Engineer: A phenylalanine sits on a strand of our target, a Rieske domain-containing protein from Actinomycetes, flanked by an arginine and a glutamate.

The target sequence is MLKELCPVDAVATGEAARFEFASAAGNAIAIALVHSESGNWYALEDRCSHGRFKLSDGFVDEETIECTRHGAVFDLATGDPRTLPATKPVKTYPTHVRSGSVFVELDAD

The starting nanobody is QVQLQESGGGLVQAGGSLRLSCTVSGRIYDSSAIGWFRQAAGKGREFVAAMSWNGDSSYHTDSVKGRFTISKDSAKNTMYLQMNSLKPEDTAVYYCAHSYAGLNWDREKKYHNWGQGTQVTVSS

The predicted pose of the binder on its target:
């Protein structure tokens, strides 16, 4: 299922933003949408490894995002942790740019 | 582009009420929010209140809590700020603003589009 989030100019390169909405089933969804310095778009579940902190508040690099509270670094494309402490991967969502807007692919029911 | 226009400002005596309107045009997204900020002469712009466009979430700064109420009329694409029990320290230019993302609503730099402002003057 494709979800339209925002126009391409809503998140500057090197920045991330949190998008919250309800799924069709009514479950809360929070996405960290990341616009890398290279101009690529990534979407990840917006929580750090401990579940208390928003990944969207982190520091964006070309391929990674760093959680501000614990220094954990995650791969933007895969969600895999890249640094200590070892943590579980963060869920990722495919992104698409279409007609000047950024879309994410949400899981089917 | 989202465009915003404020109206309803004016001169009012302390203890009085005003209702500000923010008419919004352009594409509004599910995560969008509308916020109100104000700027007193010689001061920075400060957050007043915000509301999610498609949800029931709202937030008010402590100094206006209980006196100001943010609301919306989606059919008219309009967000309202009802200001009651006005005080001279509420005197400012009031701005409405739009954010595509519904987080950190009290942070000015998270807003993407701004109105021109409307003057509210509360006399003692």
């Amino acid at each position: 299922m494709l979800k339209e989030l925002c126009p391409v100019d809503a998140v500057a390169t090197g920045e991330a933003a949190r998008f919250e909405f309800a799924s069709a089933a009514g479950n809360a969804i929070a996405i960290a949408l990341v616009h890398s310095e290279s101009g690529n778009w990534y979407a990840l579940e917006d929580r750090c490894s401990h579940g208390r902190f928003k990944l969207s508040d982190g520091f964006v690099d070309e391929e990674t995002i760093e959680c501000t509270r614990h220094g954990a670094v995650f791969d933007l494309a895969t969600g895999d942790p890249r640094t200590l402490p070892a943590t579980k991967p963060v869920k990722t969502y495919p992104t698409h740019v279409r007609s000047g807007s950024v879309f994410v692919e949400l899981d089917a029911d | 582009q989202v465009q915003l226009q404020e109206s309803g400002g004016g001169l009012v005596q302390a203890g009085g009420s005003l209702r500000l309107s923010c008419t919004v045009s352009g594409r509004i997204y599910d995560s969008s929010a509308i916020g109100w900020f104000r700027q007193a002469a010689g001061k920075g712009r400060e957050f007043v209140a915000a509301m999610s466009w498609n949800g029931d979430s709202s937030y008010h700064t402590d100094s206006v809590k209980g006196r100001f109420t943010i609301s919306k009329d989606s059919a008219k694409n309009t967000m309202y700020l009802q200001m009651n029990s006005l005080k001279p320290e509420d005197t400012a230019v009031y701005y409405c603003a739009h954010s595509y993302a519904g987080l950190n609503w009290d942070r000015e730099k998270k807003y993407h589009n701004w109105g021109q402002g409307t003057q509210v003057t509360v006399s003692s």

Numbering runs sequentially along each chain, with no antibody scheme. How do the two meet?

Analyst: The structures and every shift in binding are computed, and no measurement confirms them. That phenylalanine is target Phe19, touched by binder Ser31 and Ala101. In the binder's CDR1, Tyr29 lies across target residues Glu4 to Pro7, while Arg27 and Asp30 form salt bridges with target Glu4 and Lys3. In CDR3, Tyr100 rests on target Pro7 and Ala10.

Engineer: Each round mutates the reference, meaning the best binder so far. What does Tyr29Met/Tyr100Pro do?

Analyst: Predicted affinity decreases sharply, and no reliable pose emerges. Both rings that met target Pro7 are gone, and proline also constrains the CDR3 backbone. Either change could be responsible.

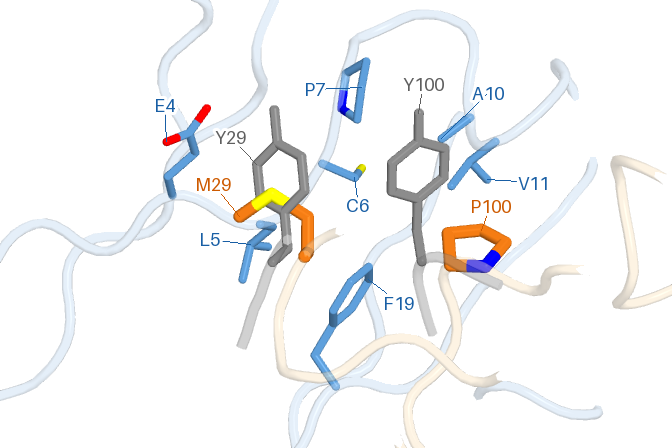
Tyr29Met/Tyr100Pro near target Glu4 to Pro7 and Ala10, with old side chains gray, new ones orange and target residues blue. In every panel, a dashed line is a polar contact in that particular model; a bond that most other predictions lack is treated as absent in the text.

Engineer: What about Ile34Met/Ser58Thr/His112Asn?

Analyst: It outperforms in silico and becomes the reference. Binder Asn112 keeps histidine's hydrogen bond to the backbone of target Ala10 but gives up the packing there. Positions 34 and 58 have no lasting target contact, so the contacts don't explain the gain.

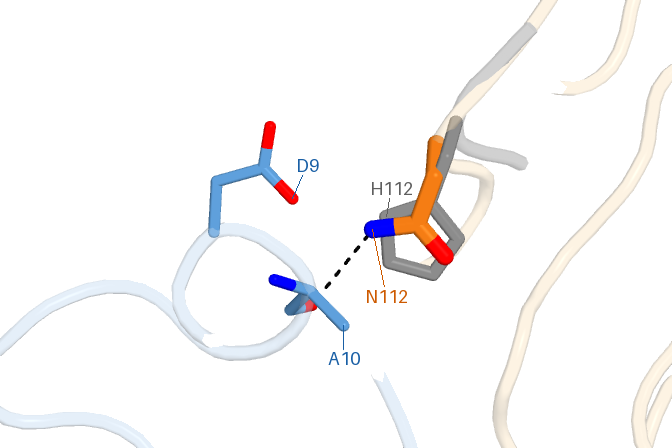
His112Asn beside target Asp9 and Ala10.

Engineer: And Tyr29Phe/Leu103Pro/Asn112His?

Analyst: This is predicted to destabilize the complex. Binder Phe29 preserves the packing but lacks the hydrogen bond Tyr29 makes to target Glu4 in this reference. Binder Pro103 meets target Glu20, where leucine grazed Arg18 and Lys54, and His112 restores packing on target Ala10. The cost can't be assigned to one mutation.

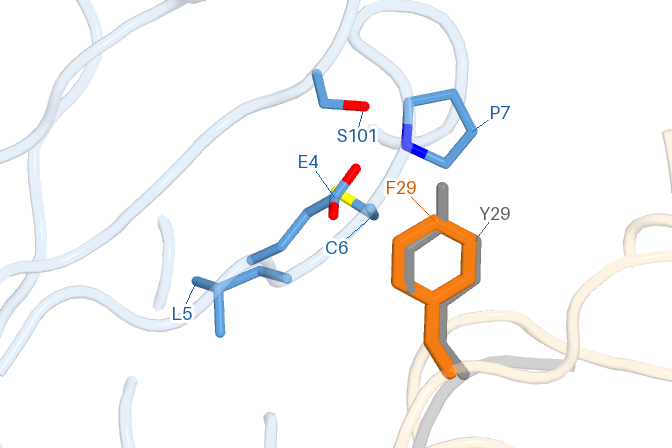
Tyr29Phe against target Glu4 to Pro7.

Engineer: How does Arg27Tyr/Ser31Gly/Gly102Ile/Arg107Tyr fare?

Analyst: It underperforms badly in silico, without a dependable pose. Binder Arg27 supplied a salt bridge and Ser31 bonded to target Glu20's backbone, while Arg107 only brushed target Asp57. Binder Gly102 paired backbone to backbone with target Arg18, an approach that branched isoleucine may obstruct.

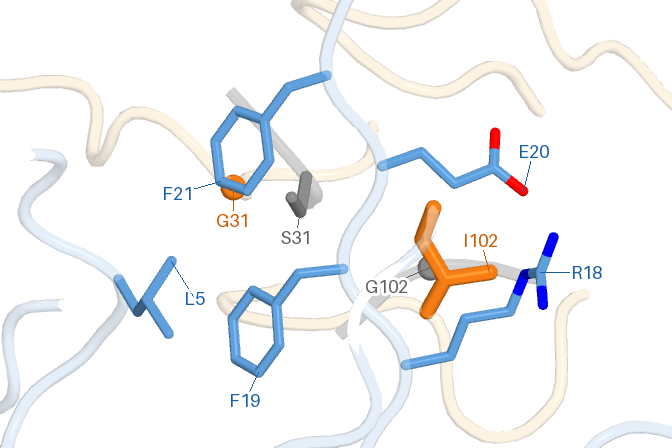
Ser31Gly and Gly102Ile along target Arg18 to Phe21.

Engineer: Next is Arg27Ser/Tyr100Lys/Asn104Tyr.

Analyst: Predicted affinity decreases steeply, and the binder's placement is uncertain. Serine cannot form the salt bridge to target Glu4, and lysine brings charge where a ring covered nonpolar target Cys6, Pro7 and Ala10. Binder Asn104 had only skimmed target Asp57.

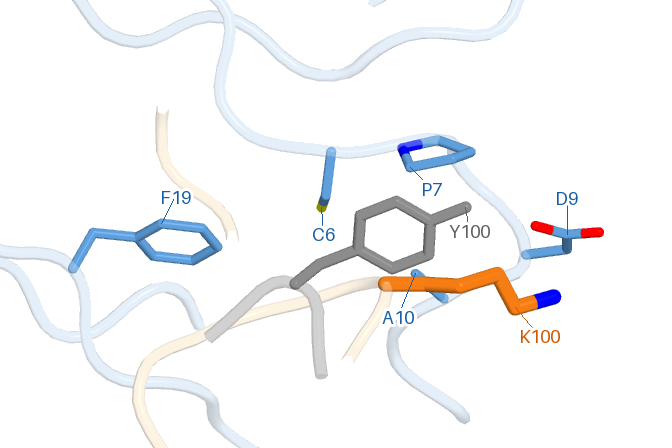
Tyr100Lys near target Cys6, Pro7 and Ala10.

Engineer: What happens with Asp30Glu/Asn54Ser/Gly55Ser/Leu103Gly?

Analyst: Predicted affinity increases, and all four carry forward. Binder Glu30 retains the salt bridge to target Lys3 and, being one carbon longer, also reaches Phe21 and bonds to Ala22's backbone. That may contribute, though it isn't isolated. The two CDR2 serines make no steady contact, and Gly103, like leucine, hardly meets the target.

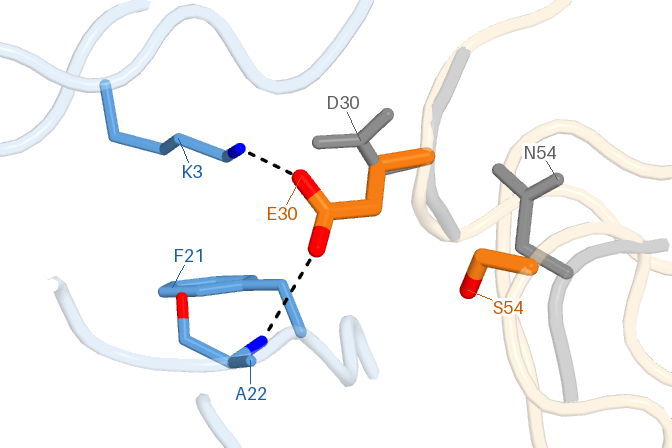
Asp30Glu and Asn54Ser, shown with target Lys3, Phe21 and Ala22.

Engineer: And Tyr29Thr/Glu30Gly/Tyr100Phe/Asn112Asp?

Analyst: The set is predicted to destabilize the complex severely, leaving no trustworthy pose. It shrinks binder Tyr29, removes Glu30's charge partnership with target Lys3, and puts an acid where Asn112 bonded to target Ala10. With so much altered, we learn little about Tyr100's hydroxyl.

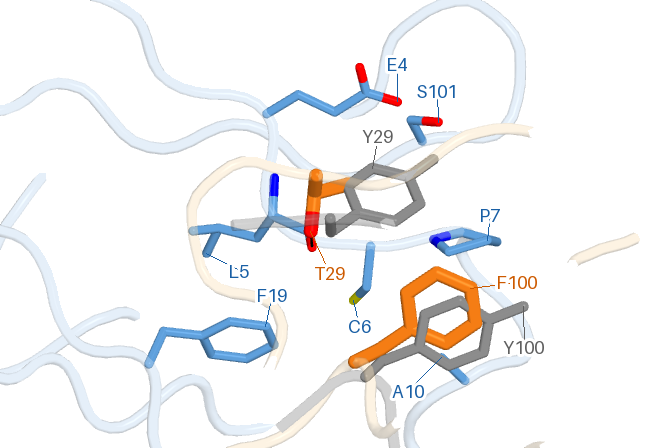
Tyr29Thr and Tyr100Phe near target Glu4 to Pro7 and Ala10.

Engineer: What of Ala101Val/Gly102Trp?

Analyst: In silico it underperforms by a wide margin, with no credible pose. Binder Ala101 touched target Phe19, and Gly102 made the backbone bond to target Arg18. As with isoleucine, bulk at 102 may keep the backbones apart, although valine could share the blame.

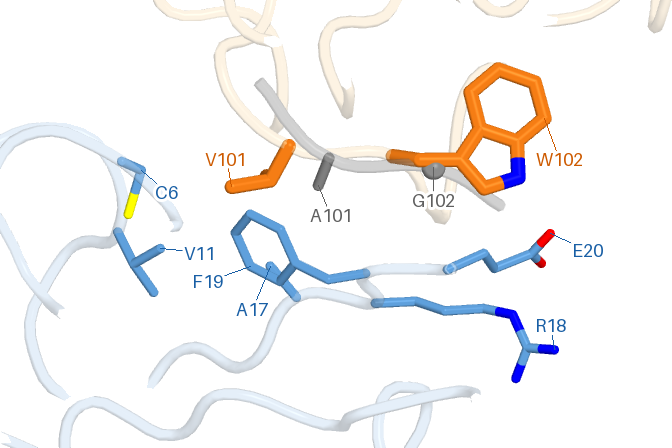
Ala101Val/Gly102Trp beside target Ala17 to Glu20.

Engineer: How about Tyr29Ala/Asn104Glu?

Analyst: A large decrease in predicted affinity follows, and the pose is unresolved. Alanine cannot span the strand as binder Tyr29 did. Binder Asn104 hydrogen-bonds to target Lys54 and Asp57 in this reference, and glutamate might suit the lysine while repelling the aspartate.

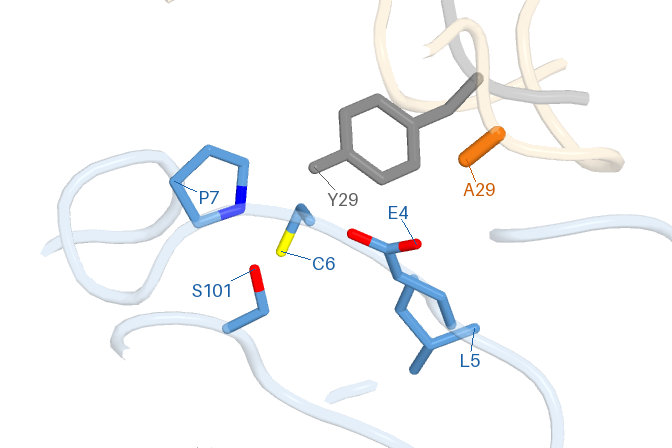
Tyr29Ala opposite target Glu4 to Pro7.

Engineer: Now Ser52Gly/Ser57Asp/Ala101Phe.

Analyst: These are predicted to stabilize the complex, and they join the reference. Where alanine touched only target Phe19, binder Phe101 covers Ala10, Val11, Ala17 and Phe19. Filling that hydrophobic patch is the likeliest reason, since neither CDR2 position holds a contact. Binder Tyr100 picks up target Cys6, while Tyr29 and Asn112 lose their hydrogen bonds, so those appear dispensable.

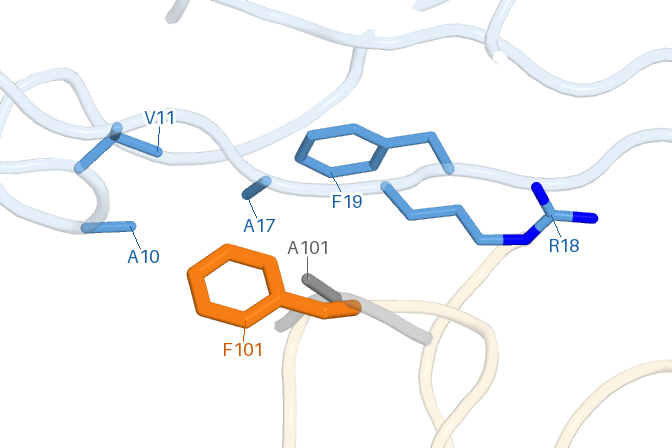
Ala101Phe among target Ala10, Val11, Ala17 and Phe19.

Engineer: What does Ala33Ser/Trp105Tyr do?

Analyst: The pair outperforms in silico, giving a new reference. Neither old residue had a steady contact, and of the new ones only Tyr105 grazes the target, at Glu20. The effect may be indirect: binder Arg107 gains a salt bridge to target Asp57. Like charges also draw close, binder Arg107 to target Lys54 and binder Asp57 to target Glu20, so the explanation is incomplete.

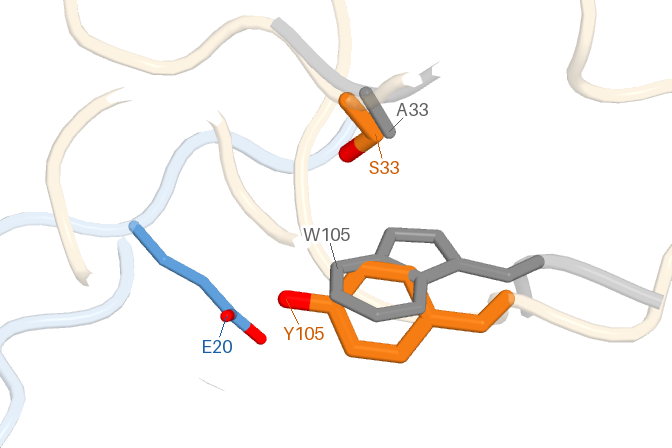
Trp105Tyr and Ala33Ser, shown with target Glu20.

Engineer: And Tyr100Gly/Arg107Gln?

Analyst: Predicted affinity decreases greatly, with no convincing pose. Glycine leaves nothing to cover target Cys6, Pro7 and Ala10, and neutral glutamine cannot keep the salt bridge to target Asp57.

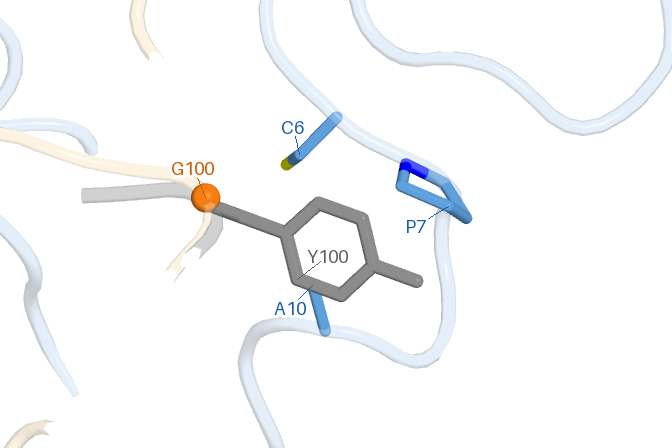
Tyr100Gly laid onto the earlier design's pose, by target Cys6, Pro7 and Ala10.

Engineer: Then Tyr29Thr/Arg107Ile?

Analyst: Predicted affinity is about unchanged, so the reference stays. Binder Thr29 touches only target Glu4, and Ile107 sheds both the salt bridge and the repulsion from target Lys54. Binder Tyr105 replaces Ser31 in hydrogen bonding to target Glu20, and binder Asp57 no longer crowds that glutamate. These shifts may cancel. Neither mutated residue is indispensable here, which points to Tyr100 as the larger loss in the previous round.

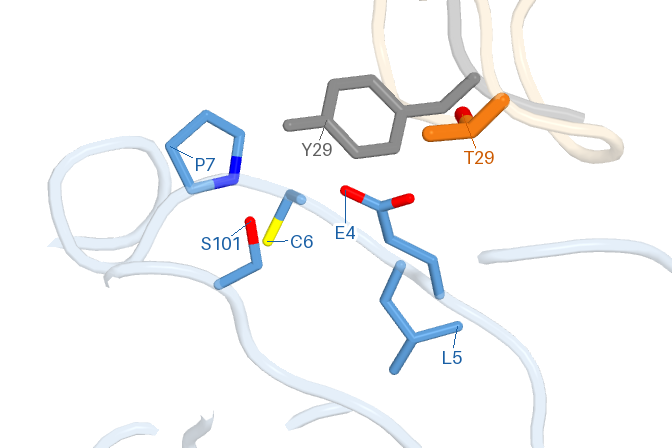
Tyr29Thr beside target Glu4 to Pro7.

Engineer: What about Ser31Trp/Tyr100Leu/Phe101Val/Tyr105Arg?

Analyst: Strong destabilization of the complex is predicted, and no pose is reliable. Both CDR3 rings on the nonpolar patch give way to smaller side chains, and tryptophan may crowd target Phe19 and Phe21, where serine fitted. Binder Tyr105 had little contact to lose.

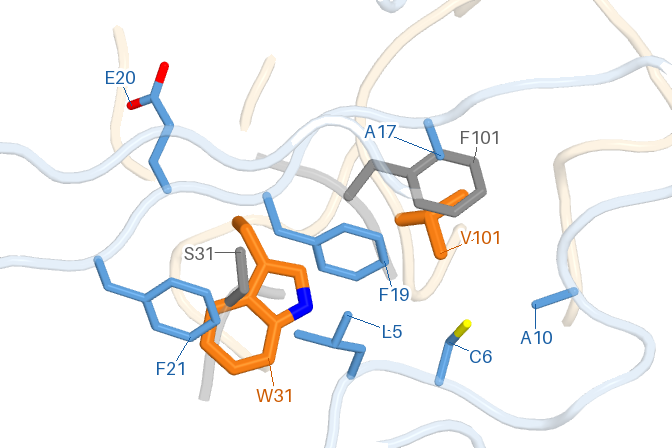
Phe101Val and Ser31Trp around target Ala10, Ala17, Phe19 and Phe21.

Engineer: How does Glu30Asn/Gly103Leu come out?

Analyst: It heavily underperforms in silico, with the pose in doubt. Asparagine lacks the charge to pair with target Lys3. Binder Gly103 now bonds through its backbone to target Glu20. Leucine was tolerated there in earlier references, so any penalty from it would depend on the remodelled loop.

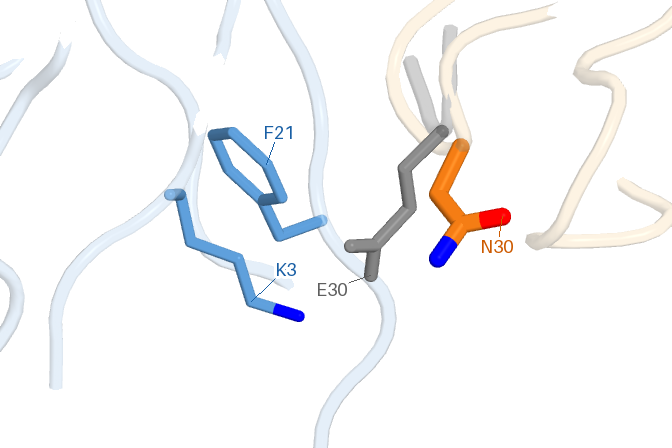
Glu30Asn near target Lys3 and Phe21.

Engineer: And Glu30Tyr/Gly103Asp?

Analyst: Predicted affinity decreases, though a pose survives. Binder Tyr30 still meets target Phe21 but loses Lys3. Binder Asp103 trades the backbone bond to target Glu20 for packing on Arg18 and a salt bridge to Lys54, uncomfortably near target Asp57. Binder Asn104 loses its bond to that lysine, and Ser31 leaves target Phe21. The new salt bridge apparently fails to cover the losses.

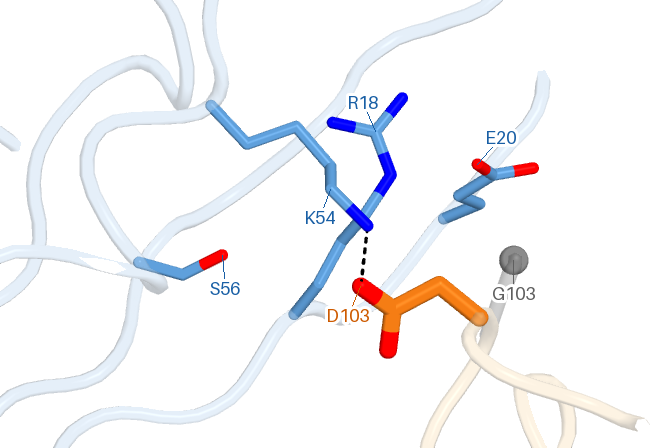
Gly103Asp among target Arg18, Glu20 and Lys54.

Engineer: Next is Tyr29His/Glu30Trp/Ser31Trp/Tyr100Ile.

Analyst: It is predicted to destabilize the complex markedly, and no dependable pose results. Two adjacent tryptophans may overfill the space by target Phe21. The acid facing target Lys3 disappears, as do both tyrosines on target Pro7.

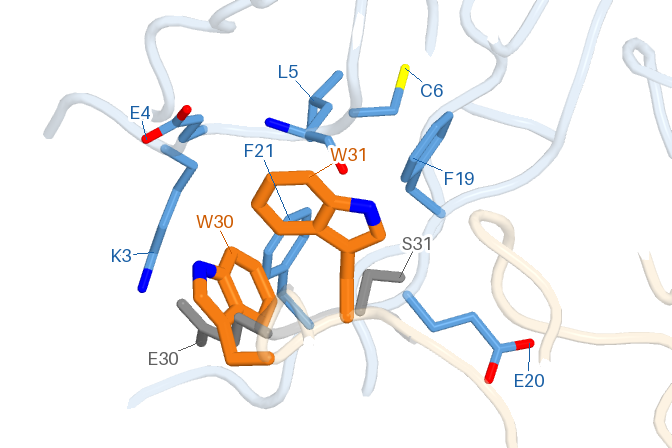
Glu30Trp and Ser31Trp laid onto the earlier design's pose, near target Lys3, Phe19 and Phe21.

Engineer: What of Phe101Ile/Asn104Tyr/Tyr105Asn?

Analyst: Here predicted affinity decreases drastically, without a settled pose. Isoleucine is hydrophobic but, like valine, branches close to the backbone and may fit the patch by target Phe19 poorly. Binder Asn104, which bonded to target Lys54, is also replaced, along with the marginal Tyr105, so the cause is ambiguous.

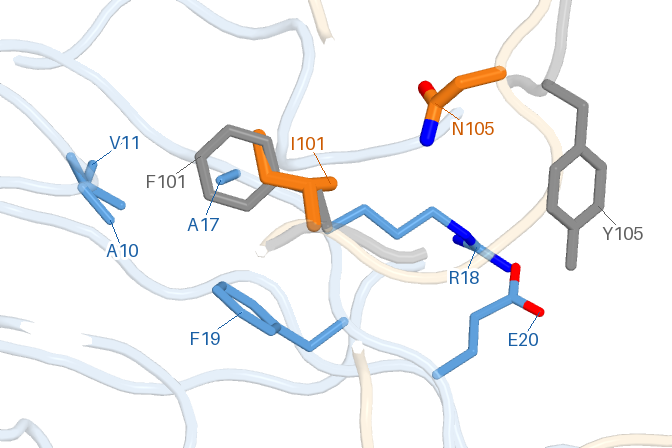
Phe101Ile and Tyr105Asn near target Ala10, Val11 and Ala17 to Glu20.

Engineer: And Tyr29Glu/Arg107Tyr?

Analyst: This underperforms substantially in silico. Binder Glu29 keeps none of tyrosine's contacts, Tyr107 exchanges its salt bridge for a glancing touch on target Glu15, and Asn104 loses target Lys54. Since threonine and isoleucine were tolerated at these positions, repulsion from target Glu4 is a plausible cause, though Tyr107 may contribute.

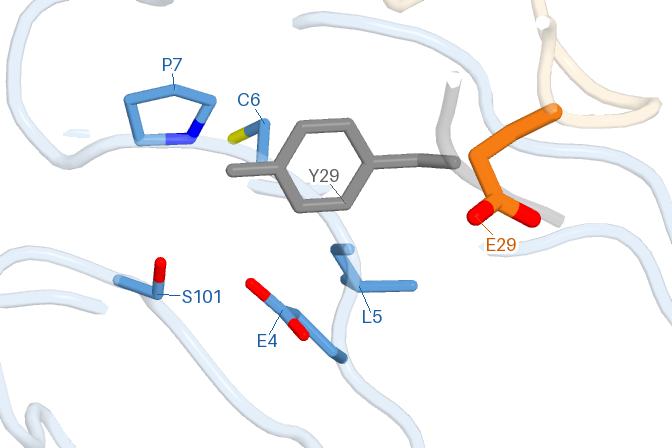
Tyr29Glu facing target Glu4 to Pro7.

Engineer: Which design is best overall?

Analyst: The reference established by Ala33Ser/Trp105Tyr. It far outperforms the start in silico, and its interface is predicted with confidence.

Its sequence is QVQLQESGGGLVQAGGSLRLSCTVSGRIYESSSMGWFRQAAGKGREFVAAMGWSSDDTYHTDSVKGRFTISKDSAKNTMYLQMNSLKPEDTAVYYCAHSYFGGNYDREKKYNNWGQGTQVTVSS

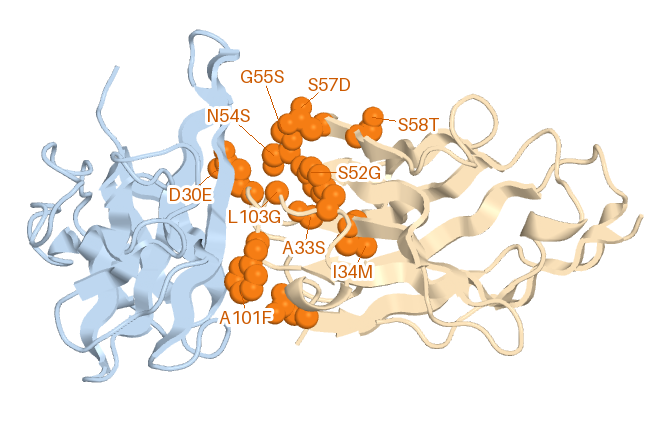
The final complex, target pale blue and binder pale orange, with side chains that differ from the start as orange spheres.

Engineer: So what does this target want from a binder?

Analyst: The predictions favor two aromatic rings in CDR3: Tyr100 over target Cys6, Pro7 and Ala10, and Phe101 on the patch from Ala10 and Val11 to Ala17 and Phe19. Beside them, glycines at binder 102 and 103 seem to let the backbone bond to target Arg18 and Glu20, while Asn104 reaches target Lys54.

In CDR1 they favor complementary charges, Arg27 for target Glu4 and Glu30 for target Lys3, with a small Ser31 by target Phe19 and Phe21. Tyr29 covers the strand well, though threonine is tolerated when paired with Ile107.

They disfavor replacing Tyr100 or Asn104, removing the acid at 30, adding one at 29, bulk at 31 or 102, and branched side chains at 101. All of these came with other mutations, so each warning is an inference.